# Shaping a nanobody against a PqqD family protein

A glutamate stands out at this binding site, a charged residue in a stretch of strand that is otherwise hydrophobic or aromatic. It offers a binder both a side chain for a salt bridge and a backbone for hydrogen bonds. It belongs to our target, an HPr-rel-A system PqqD family protein from Burkholderiales, and the binder is a nanobody of 123 residues.

Target sequence: MQYAFNSSRFALRGWIGHGGVVYDDADSALYEVSESAFQLLSLLKDRVNHSPDQSGQTTAQTAAHLAGLLIGETPEDTDIALVSSVLDDLRTMGVVTCRSA

Starting nanobody: EVQLVESGGGLVQPGGSLTLSCAASGFTVSSYLMAWYRQAPGKKRELVAYIMRSGITGYMDSVKGRFTISRDNAKNSVYLQMNSLRAEDTAVYYCAKMPLIDIYGRITTDAYWGQGTLVTVSS

This is the structural model for those sequences.
């Protein structure tokens, strides 16, 4: 499972240490997100993690990769499962998209 | 019981100012994302400004620099100071309690809307 922020519909704004907001441009809905949810969504939106060769395609990130970035070390299986659960709930809302590996 | 009561709307000339008030009951305004929306005749409701639980504020580009959202926790109220008003600011303005996405990615509450207060900017 590879995840990406749905930037075609949603906008993200936030402040490190203070969380942020997600705006749904389709229905004008506004949501406040926690610090951890904001950090996760920011990592998905940040394109600097693209493949080094930059084949012209945006690379979605896996839950394992994102968990490692969030904690700053090799994630344990419980860290990966938690991040995967959060990503799946955000995908259900449409804020995050995914594709099969 | 959750209630949001807007007031302070009225008729004002272009370039004028108004302060809208939103009195809340049944919840604490500082515990939620609070927002002002507006709806002009024949148009979709649009976000105007918001204030996060932390007190951080945000504005749509059309009102940035002219409008200021604020919160008074002692009065459990939210305000919208509107300056340099233009004809295109004419709308019904709604105060809203917005939902949260928690650390587990879940929506914790539904949005709740006030009844609205009419602002008319006309020469």

Numbering runs sequentially along each chain, not by an antibody convention. Every structure and every change in binding here is computed by a model, not measured.

The glutamate is target Glu32. The binder's Arg53, in CDR2, pairs with its charge, while Pro99 and Ile101, in CDR3, make backbone hydrogen bonds with it. Around it, CDR1 and CDR2 cover target Val21 and Leu30, CDR2 reaches target Trp15 and His18, and CDR3 extends to the helix bearing target Met93. Each variant is built on, and compared with, the best design so far, called the parent sequence.

## The central strands and the loops that cover them

Put simply, Y50A/I103F is predicted to make this binder stick to the target far less tightly. In the parent sequence, Tyr50 of CDR2 rests on target Val21 and Leu30, while Ile103 of CDR3 only grazes target Ser34, Ser36 and Val86. The model cannot place the variant reliably. Stripping a ring from a hydrophobic patch is the likelier cause, although the pair does not separate the two effects.

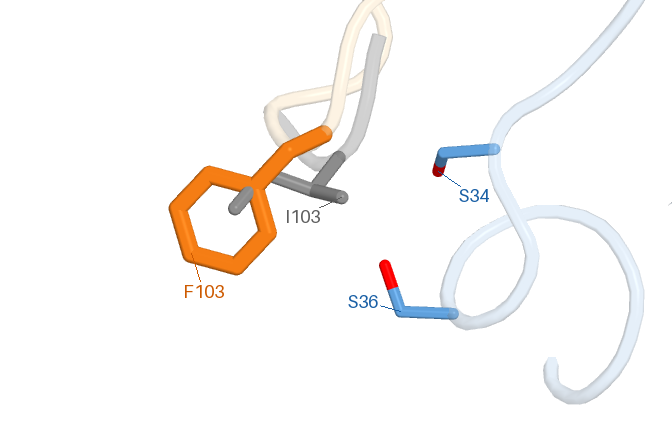
The I103F replacement beside target Ser34 and Ser36, with the old side chain in gray, the new one in orange and target residues in blue. Each close-up shows one of several predicted models, with close polar atoms joined by dashes; the description keeps to bonds found in a majority of the models.

The model says L33Y/P99S greatly weakens the interface. The binder's Leu33, in CDR1, nestles among target Val21, Leu30, Tyr31 and Glu32, and its Pro99 lies against target Tyr31. No dependable pose emerges for the variant. Tyrosine may crowd the first position, and serine may loosen a loop that proline holds in shape.

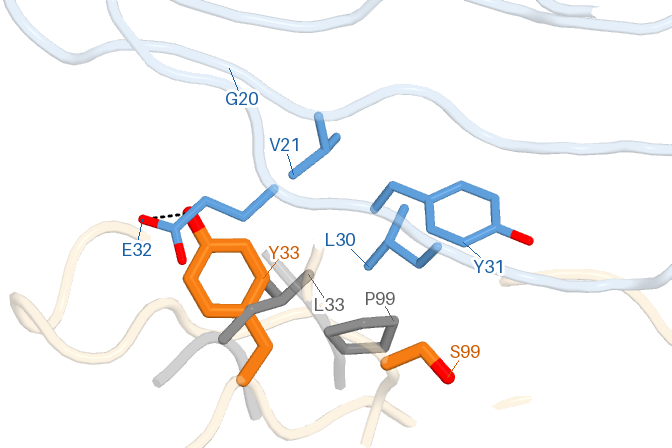
L33Y and P99S with target Val21, Leu30, Tyr31 and Glu32.

Predicted binding under L33S/I101S is severely impaired. The binder's Ile101 normally lies against target Tyr31, Val33 and Met93, so both replacements put a small polar group where a hydrophobic side chain meets the target. Lost nonpolar packing is a reasonable inference, though the variant's placement is too uncertain to show it.

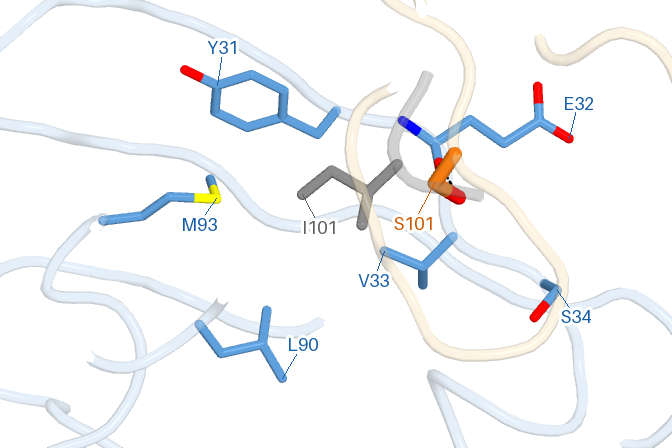
I101S among target Tyr31, Val33, Leu90 and Met93.

Assuming the binder acquires Y50P/I101Y, the complex is expected to be far less stable. Again there is no trustworthy pose to inspect. Proline removes the ring covering target Val21 and Leu30 and can distort a strand, while tyrosine brings bulk and a hydroxyl toward target Met93. Either could be responsible.

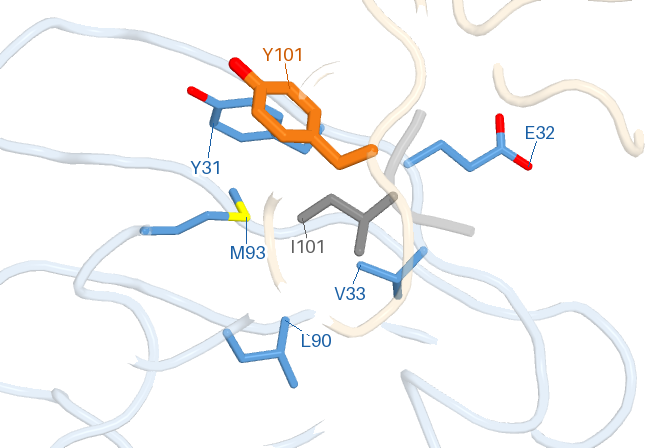
I101Y, with the variant laid onto the earlier design's pose, near target Tyr31, Val33, Leu90 and Met93.

## Around target Glu32

Once R53K/I56Y is made in CDR2, the binder is predicted to grip the target about as tightly as the parent sequence does. Lys53 keeps the salt bridge to target Glu32 but loses arginine's backbone hydrogen bond to it. Tyr56 lies on target Trp15 and His18, as isoleucine does. Elsewhere, the framework gains hydrogen bonds to target Ser28 and Leu30. The changes appear to balance, and neither replacement is kept.

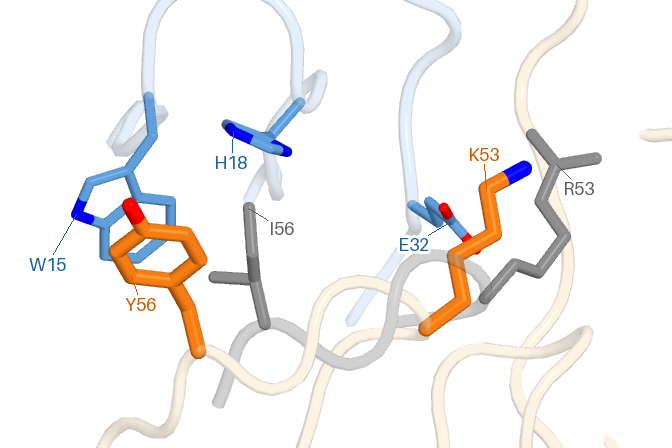
I56Y and R53K with target Trp15, His18 and Glu32.

In this model, I101W/I103L appears to leave the binder no better or worse at binding. Trp101 retains isoleucine's packing partners and reaches further, to target Val22, Leu90 and Val95, while Leu103 meets target Ser36. However, backbone hydrogen bonds disappear between binder position 101 and target Ser34, and between binder Pro99 and target Glu32. Extra packing may be paid for with poorer backbone pairing. The parent sequence stays.

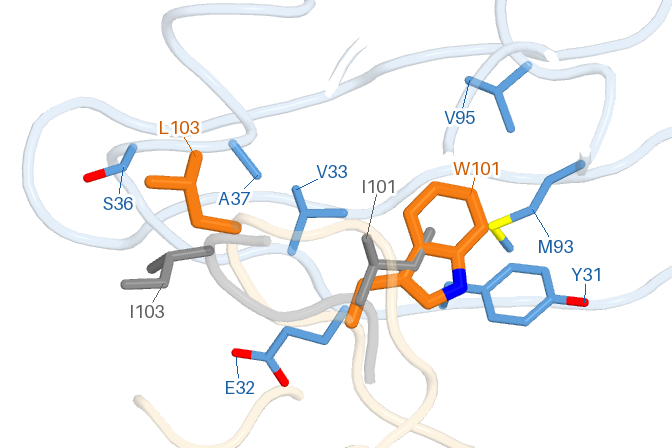
I101W and I103L with target Tyr31, Val33, Ser36, Met93 and Val95.

Put simply, L33Y alone makes the modelled binder stick far less tightly. This isolates one half of L33Y/P99S and shows that it suffices for a large loss. The variant has no reliable pose, but leucine's place amid target Val21, Leu30, Tyr31 and Glu32 suggests a space too snug for a long, rigid ring.

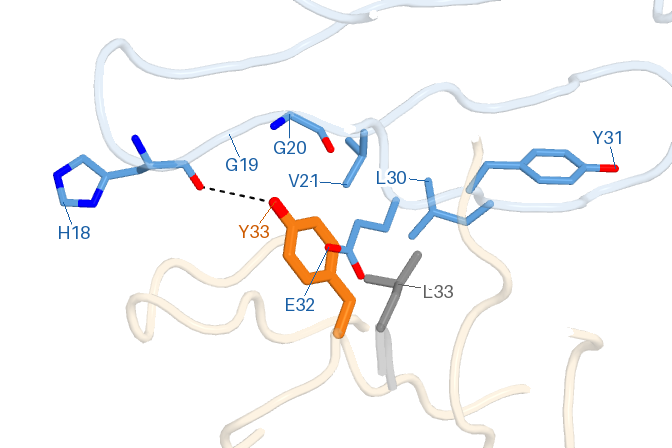
L33Y facing target Val21, Leu30, Tyr31 and Glu32.

According to the model, Y50I sharply weakens the interface. The parent's tyrosine covers target Val21 and Leu30, whereas the isoleucine variant cannot be positioned with confidence. Hydrophobicity alone seems insufficient here: a shorter, branched side chain supplies neither tyrosine's flat face nor its hydroxyl.

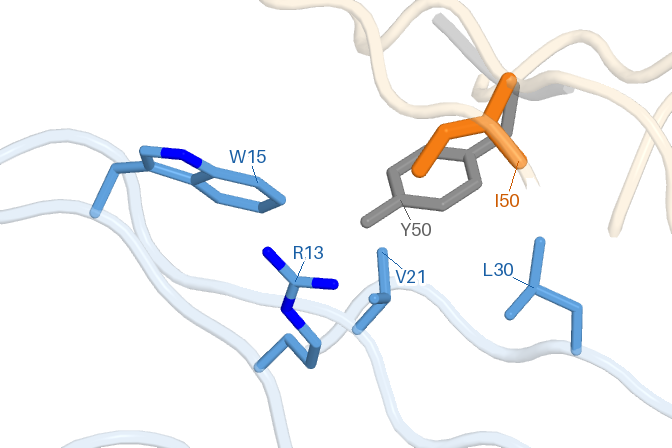
Y50I with target Arg13, Trp15, Val21 and Leu30.

Computed binding under L100R is preserved. Leu100 in CDR3 leans on target Glu32, and arginine keeps that contact, adds a salt bridge and touches target Ser34. Meanwhile, the binder's Met52 loses its packing on the glutamate and Arg53 loses its backbone hydrogen bond to it. A new charge pair may bring little when it displaces existing contacts, and this one is not carried forward.

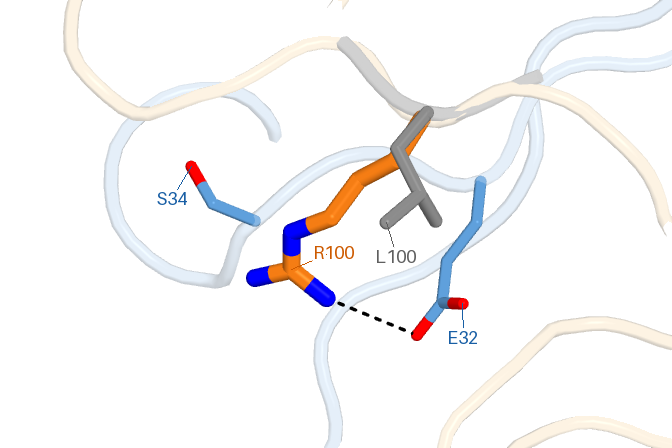
L100R beside target Glu32 and Ser34.

## The aromatic patch and the helix side

Assuming the binder acquires S54Y/I56W, the complex is predicted to be more stable. Ser54 in CDR2 scarcely reaches target His18, but tyrosine packs against it. Trp56 stays on target Trp15 and forms a hydrogen bond to target His18. Larger rings plausibly suit this aromatic patch, though neither replacement can take the credit alone. The binder's Tyr50 also gains a hydrogen bond to target Arg13, and the framework gains others to target Ser28 and Leu30, while some CDR2 contacts with target Glu32 fall away. This variant becomes the parent sequence.

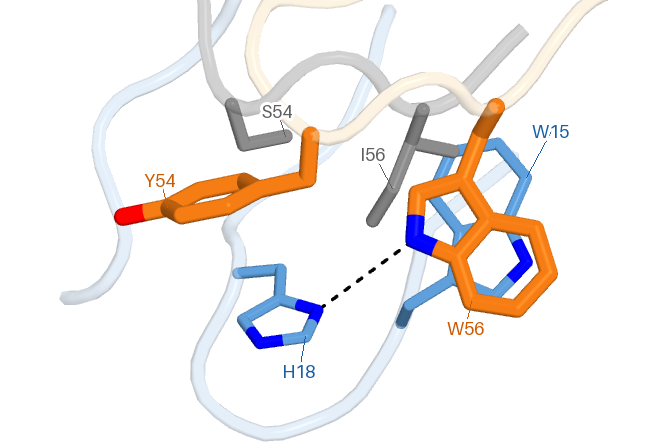
I56W and S54Y with target Trp15 and His18.

Once I101V is made, the binder is expected to grip far more loosely than the new parent sequence. Valine still touches target Tyr31, Val33 and Met93 and keeps the backbone hydrogen bonds to target Glu32 and Ser34. The only contact lost is a backbone hydrogen bond between framework Leu47 and target Ser28. Being one carbon smaller, valine may fill the space less well, but the contacts do not explain so large a drop.

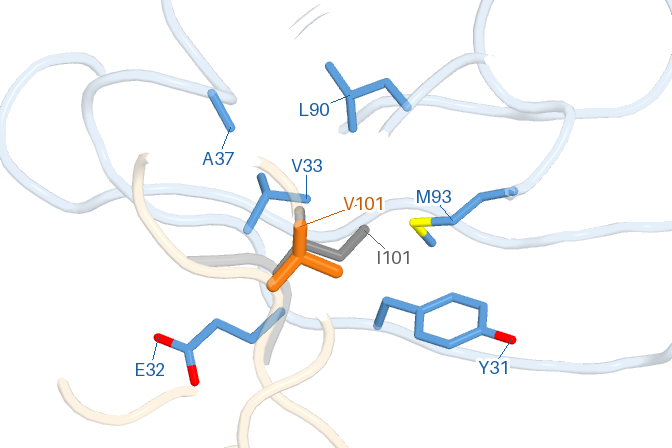
I101V among target Tyr31, Val33, Ala37, Leu90 and Met93.

In this model, W56F/I103M appears to leave the binder better at binding. Phe56 gives up tryptophan's hydrogen bond and packs against both target Trp15 and His18. Met103 keeps the backbone hydrogen bond to target Ser34 that Ile103 makes in the parent sequence. The smaller ring may fit more neatly, or flexible methionine may ease CDR3 into place. Both replacements pass into the parent sequence.

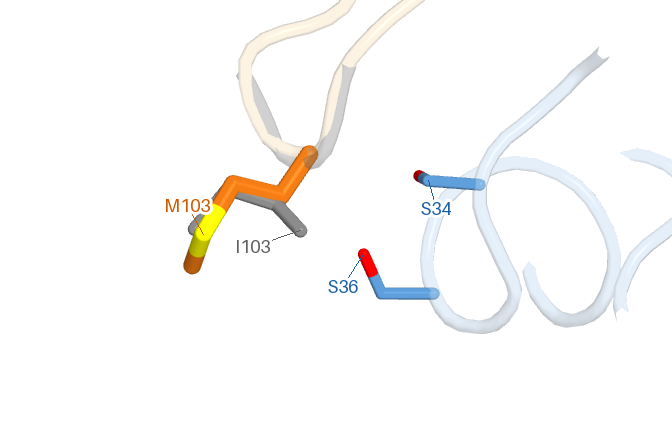
I103M beside target Ser34 and Ser36.

Put simply, R106S/I107L is predicted to make the binder stick much as before. In CDR3, Ser106 forfeits arginine's salt bridge to target Asp89, and Leu107 touches that aspartate instead of isoleucine's partners, target Tyr31 and Met93. The loop's contacts with target Ser34 rearrange, and binder Ile101 reaches target Leu90, which may compensate. The pair is not kept.

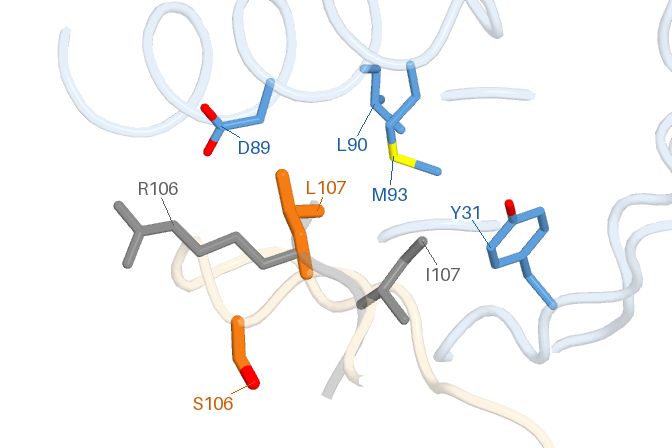
I107L and R106S with target Tyr31, Asp89, Leu90 and Met93.

## The strand surface from target Arg13 to Tyr31

The model says Y50R/M103L greatly weakens the interface. The binder's Tyr50 hydrogen-bonds to target Arg13, so arginine here replaces a favorable contact with neighboring positive charges. It also loses touch with target Val21, and framework hydrogen bonds to target Ser28 and Leu30 are lost. Leu103 trades the backbone bond to target Ser34 for packing on target Ser36 and Val86. Since Leu103 appears in an earlier neutral variant, suspicion falls mainly on Arg50.

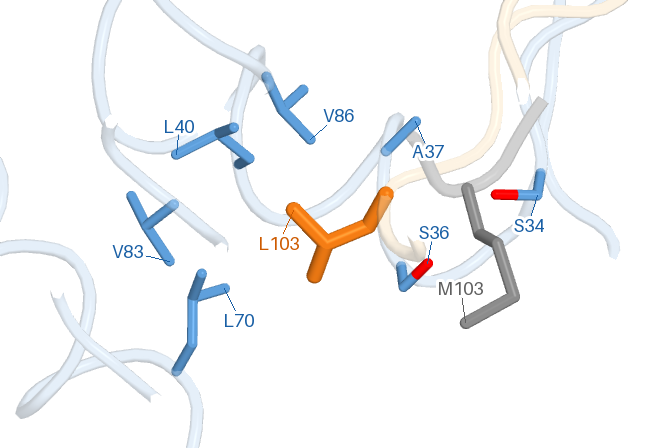
M103L with target Ser34, Ser36, Ala37 and Val86.

Modelled binding under Y50T/I101V is severely impaired. The variant yields no convincing pose. Threonine is probably too short to cover target Val21 and Leu30 while reaching target Arg13. Yet I101V causes a large loss by itself, so this pair says little about threonine's own cost.

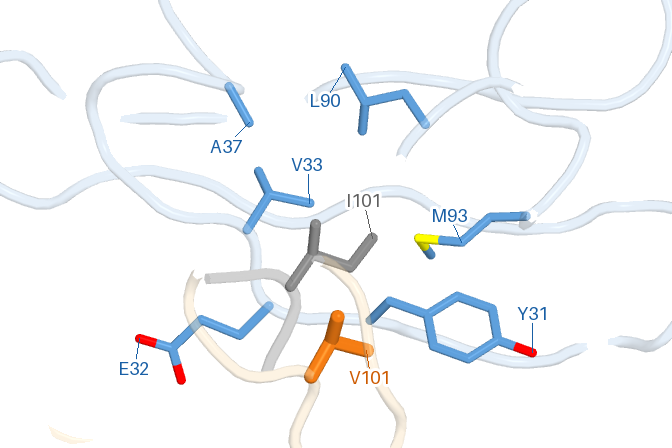
I101V with target Tyr31, Glu32, Val33 and Met93.

Assuming the binder acquires Y32L/P99Y, the complex is expected to be less stable. The binder's Tyr32, in CDR1, only brushes target Glu32, and leucine makes no lasting contact. Tyr99 keeps proline's interactions and adds packing on target Ala29 and a backbone hydrogen bond with target Leu30, while binder Arg53 regains contacts with target Glu32. However, the binder's Tyr37, Leu47 and Thr57 lose hydrogen bonds to target Leu30, Ser28 and Arg13, respectively. Local gains may come at the expense of how the whole nanobody sits.

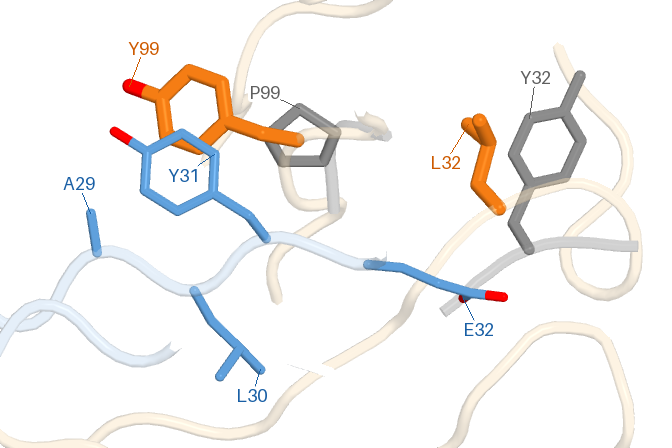
P99Y and Y32L along target Ala29, Leu30, Tyr31 and Glu32.

## Beside target Trp15 and Met93

Once M52T is made, the binder is predicted to grip more tightly than the parent sequence does. Met52 in CDR2 touches target Trp15 and Gly20, whereas threonine touches only the tryptophan. The contacts alone do not explain the gain. Perhaps a compact side chain, with less flexibility to lose on binding, sits more easily among the surrounding rings. Thr52 joins the parent sequence.

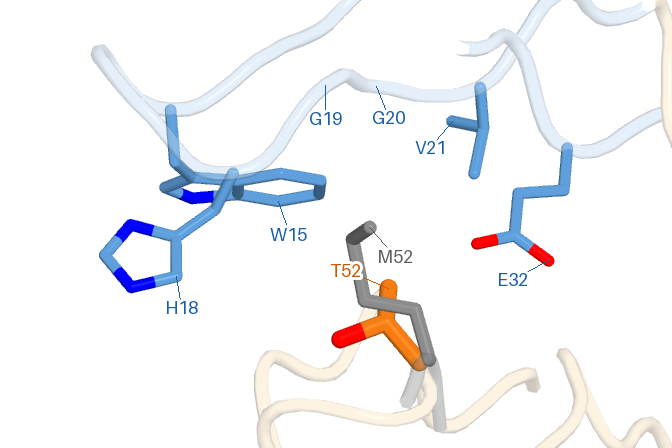
M52T near target Trp15, Gly20, Val21 and Glu32.

In this model, I107H appears to leave binding no better or worse. Histidine gives up isoleucine's packing on target Tyr31 and Met93 and finds no steady partner. Elsewhere, CDR3 loses backbone hydrogen bonds to target Ser34 but gains packing on target Ser34, Ser36 and Leu90. As with R106S/I107L, the loop seems able to adjust. The replacement is not retained.

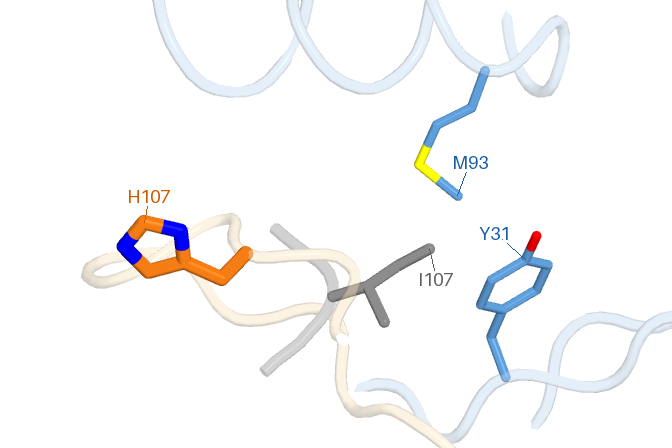
I107H beside target Tyr31 and Met93.

## The whole interface

The best design overall carries M52T/S54Y/I56F/I103M relative to the start. Its predicted binding is far better than the starting nanobody's, and its interface is modelled with confidence.

Final sequence: EVQLVESGGGLVQPGGSLTLSCAASGFTVSSYLMAWYRQAPGKKRELVAYITRYGFTGYMDSVKGRFTISRDNAKNSVYLQMNSLRAEDTAVYYCAKMPLIDMYGRITTDAYWGQGTLVTVSS

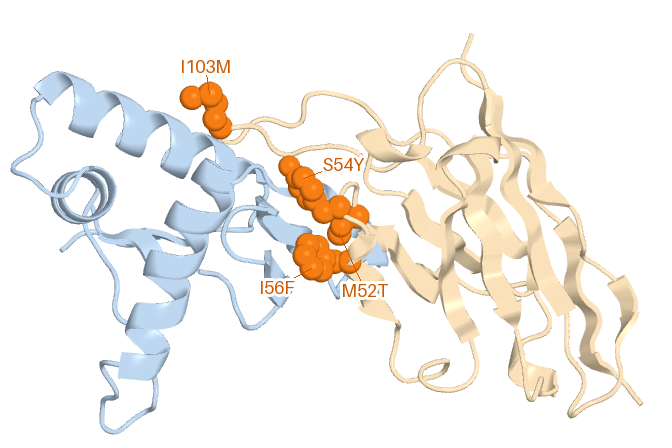
The whole final complex, with the target in pale blue, the binder in pale orange and the side chains that differ from the start as orange spheres.

The predictions favor a binder that preserves a closely fitted core on the target's strands. That means leucine at binder position 33 and tyrosine at 50, both covering target Val21 and Leu30, with the tyrosine also bonding to target Arg13. Binder position 101 calls for a substantial hydrophobic side chain against target Tyr31, Val33 and Met93: isoleucine serves, and tryptophan is tolerated alongside I103L. The favored design meets target Glu32 with backbone hydrogen bonds from Pro99 and Ile101 and a positive side chain at 53.

The predicted gains lie mostly around target Trp15 and His18, with a compact threonine at binder position 52 and aromatic rings at 54 and 56, although those rings and Met103 are supported only by paired replacements. Binder positions 100, 106 and 107 accept the changes tried without benefit. The predictions argue against tyrosine at 33, valine at 101 and giving up Tyr50, and they offer no reward for new contacts that displace existing hydrogen bonds along the target's strands.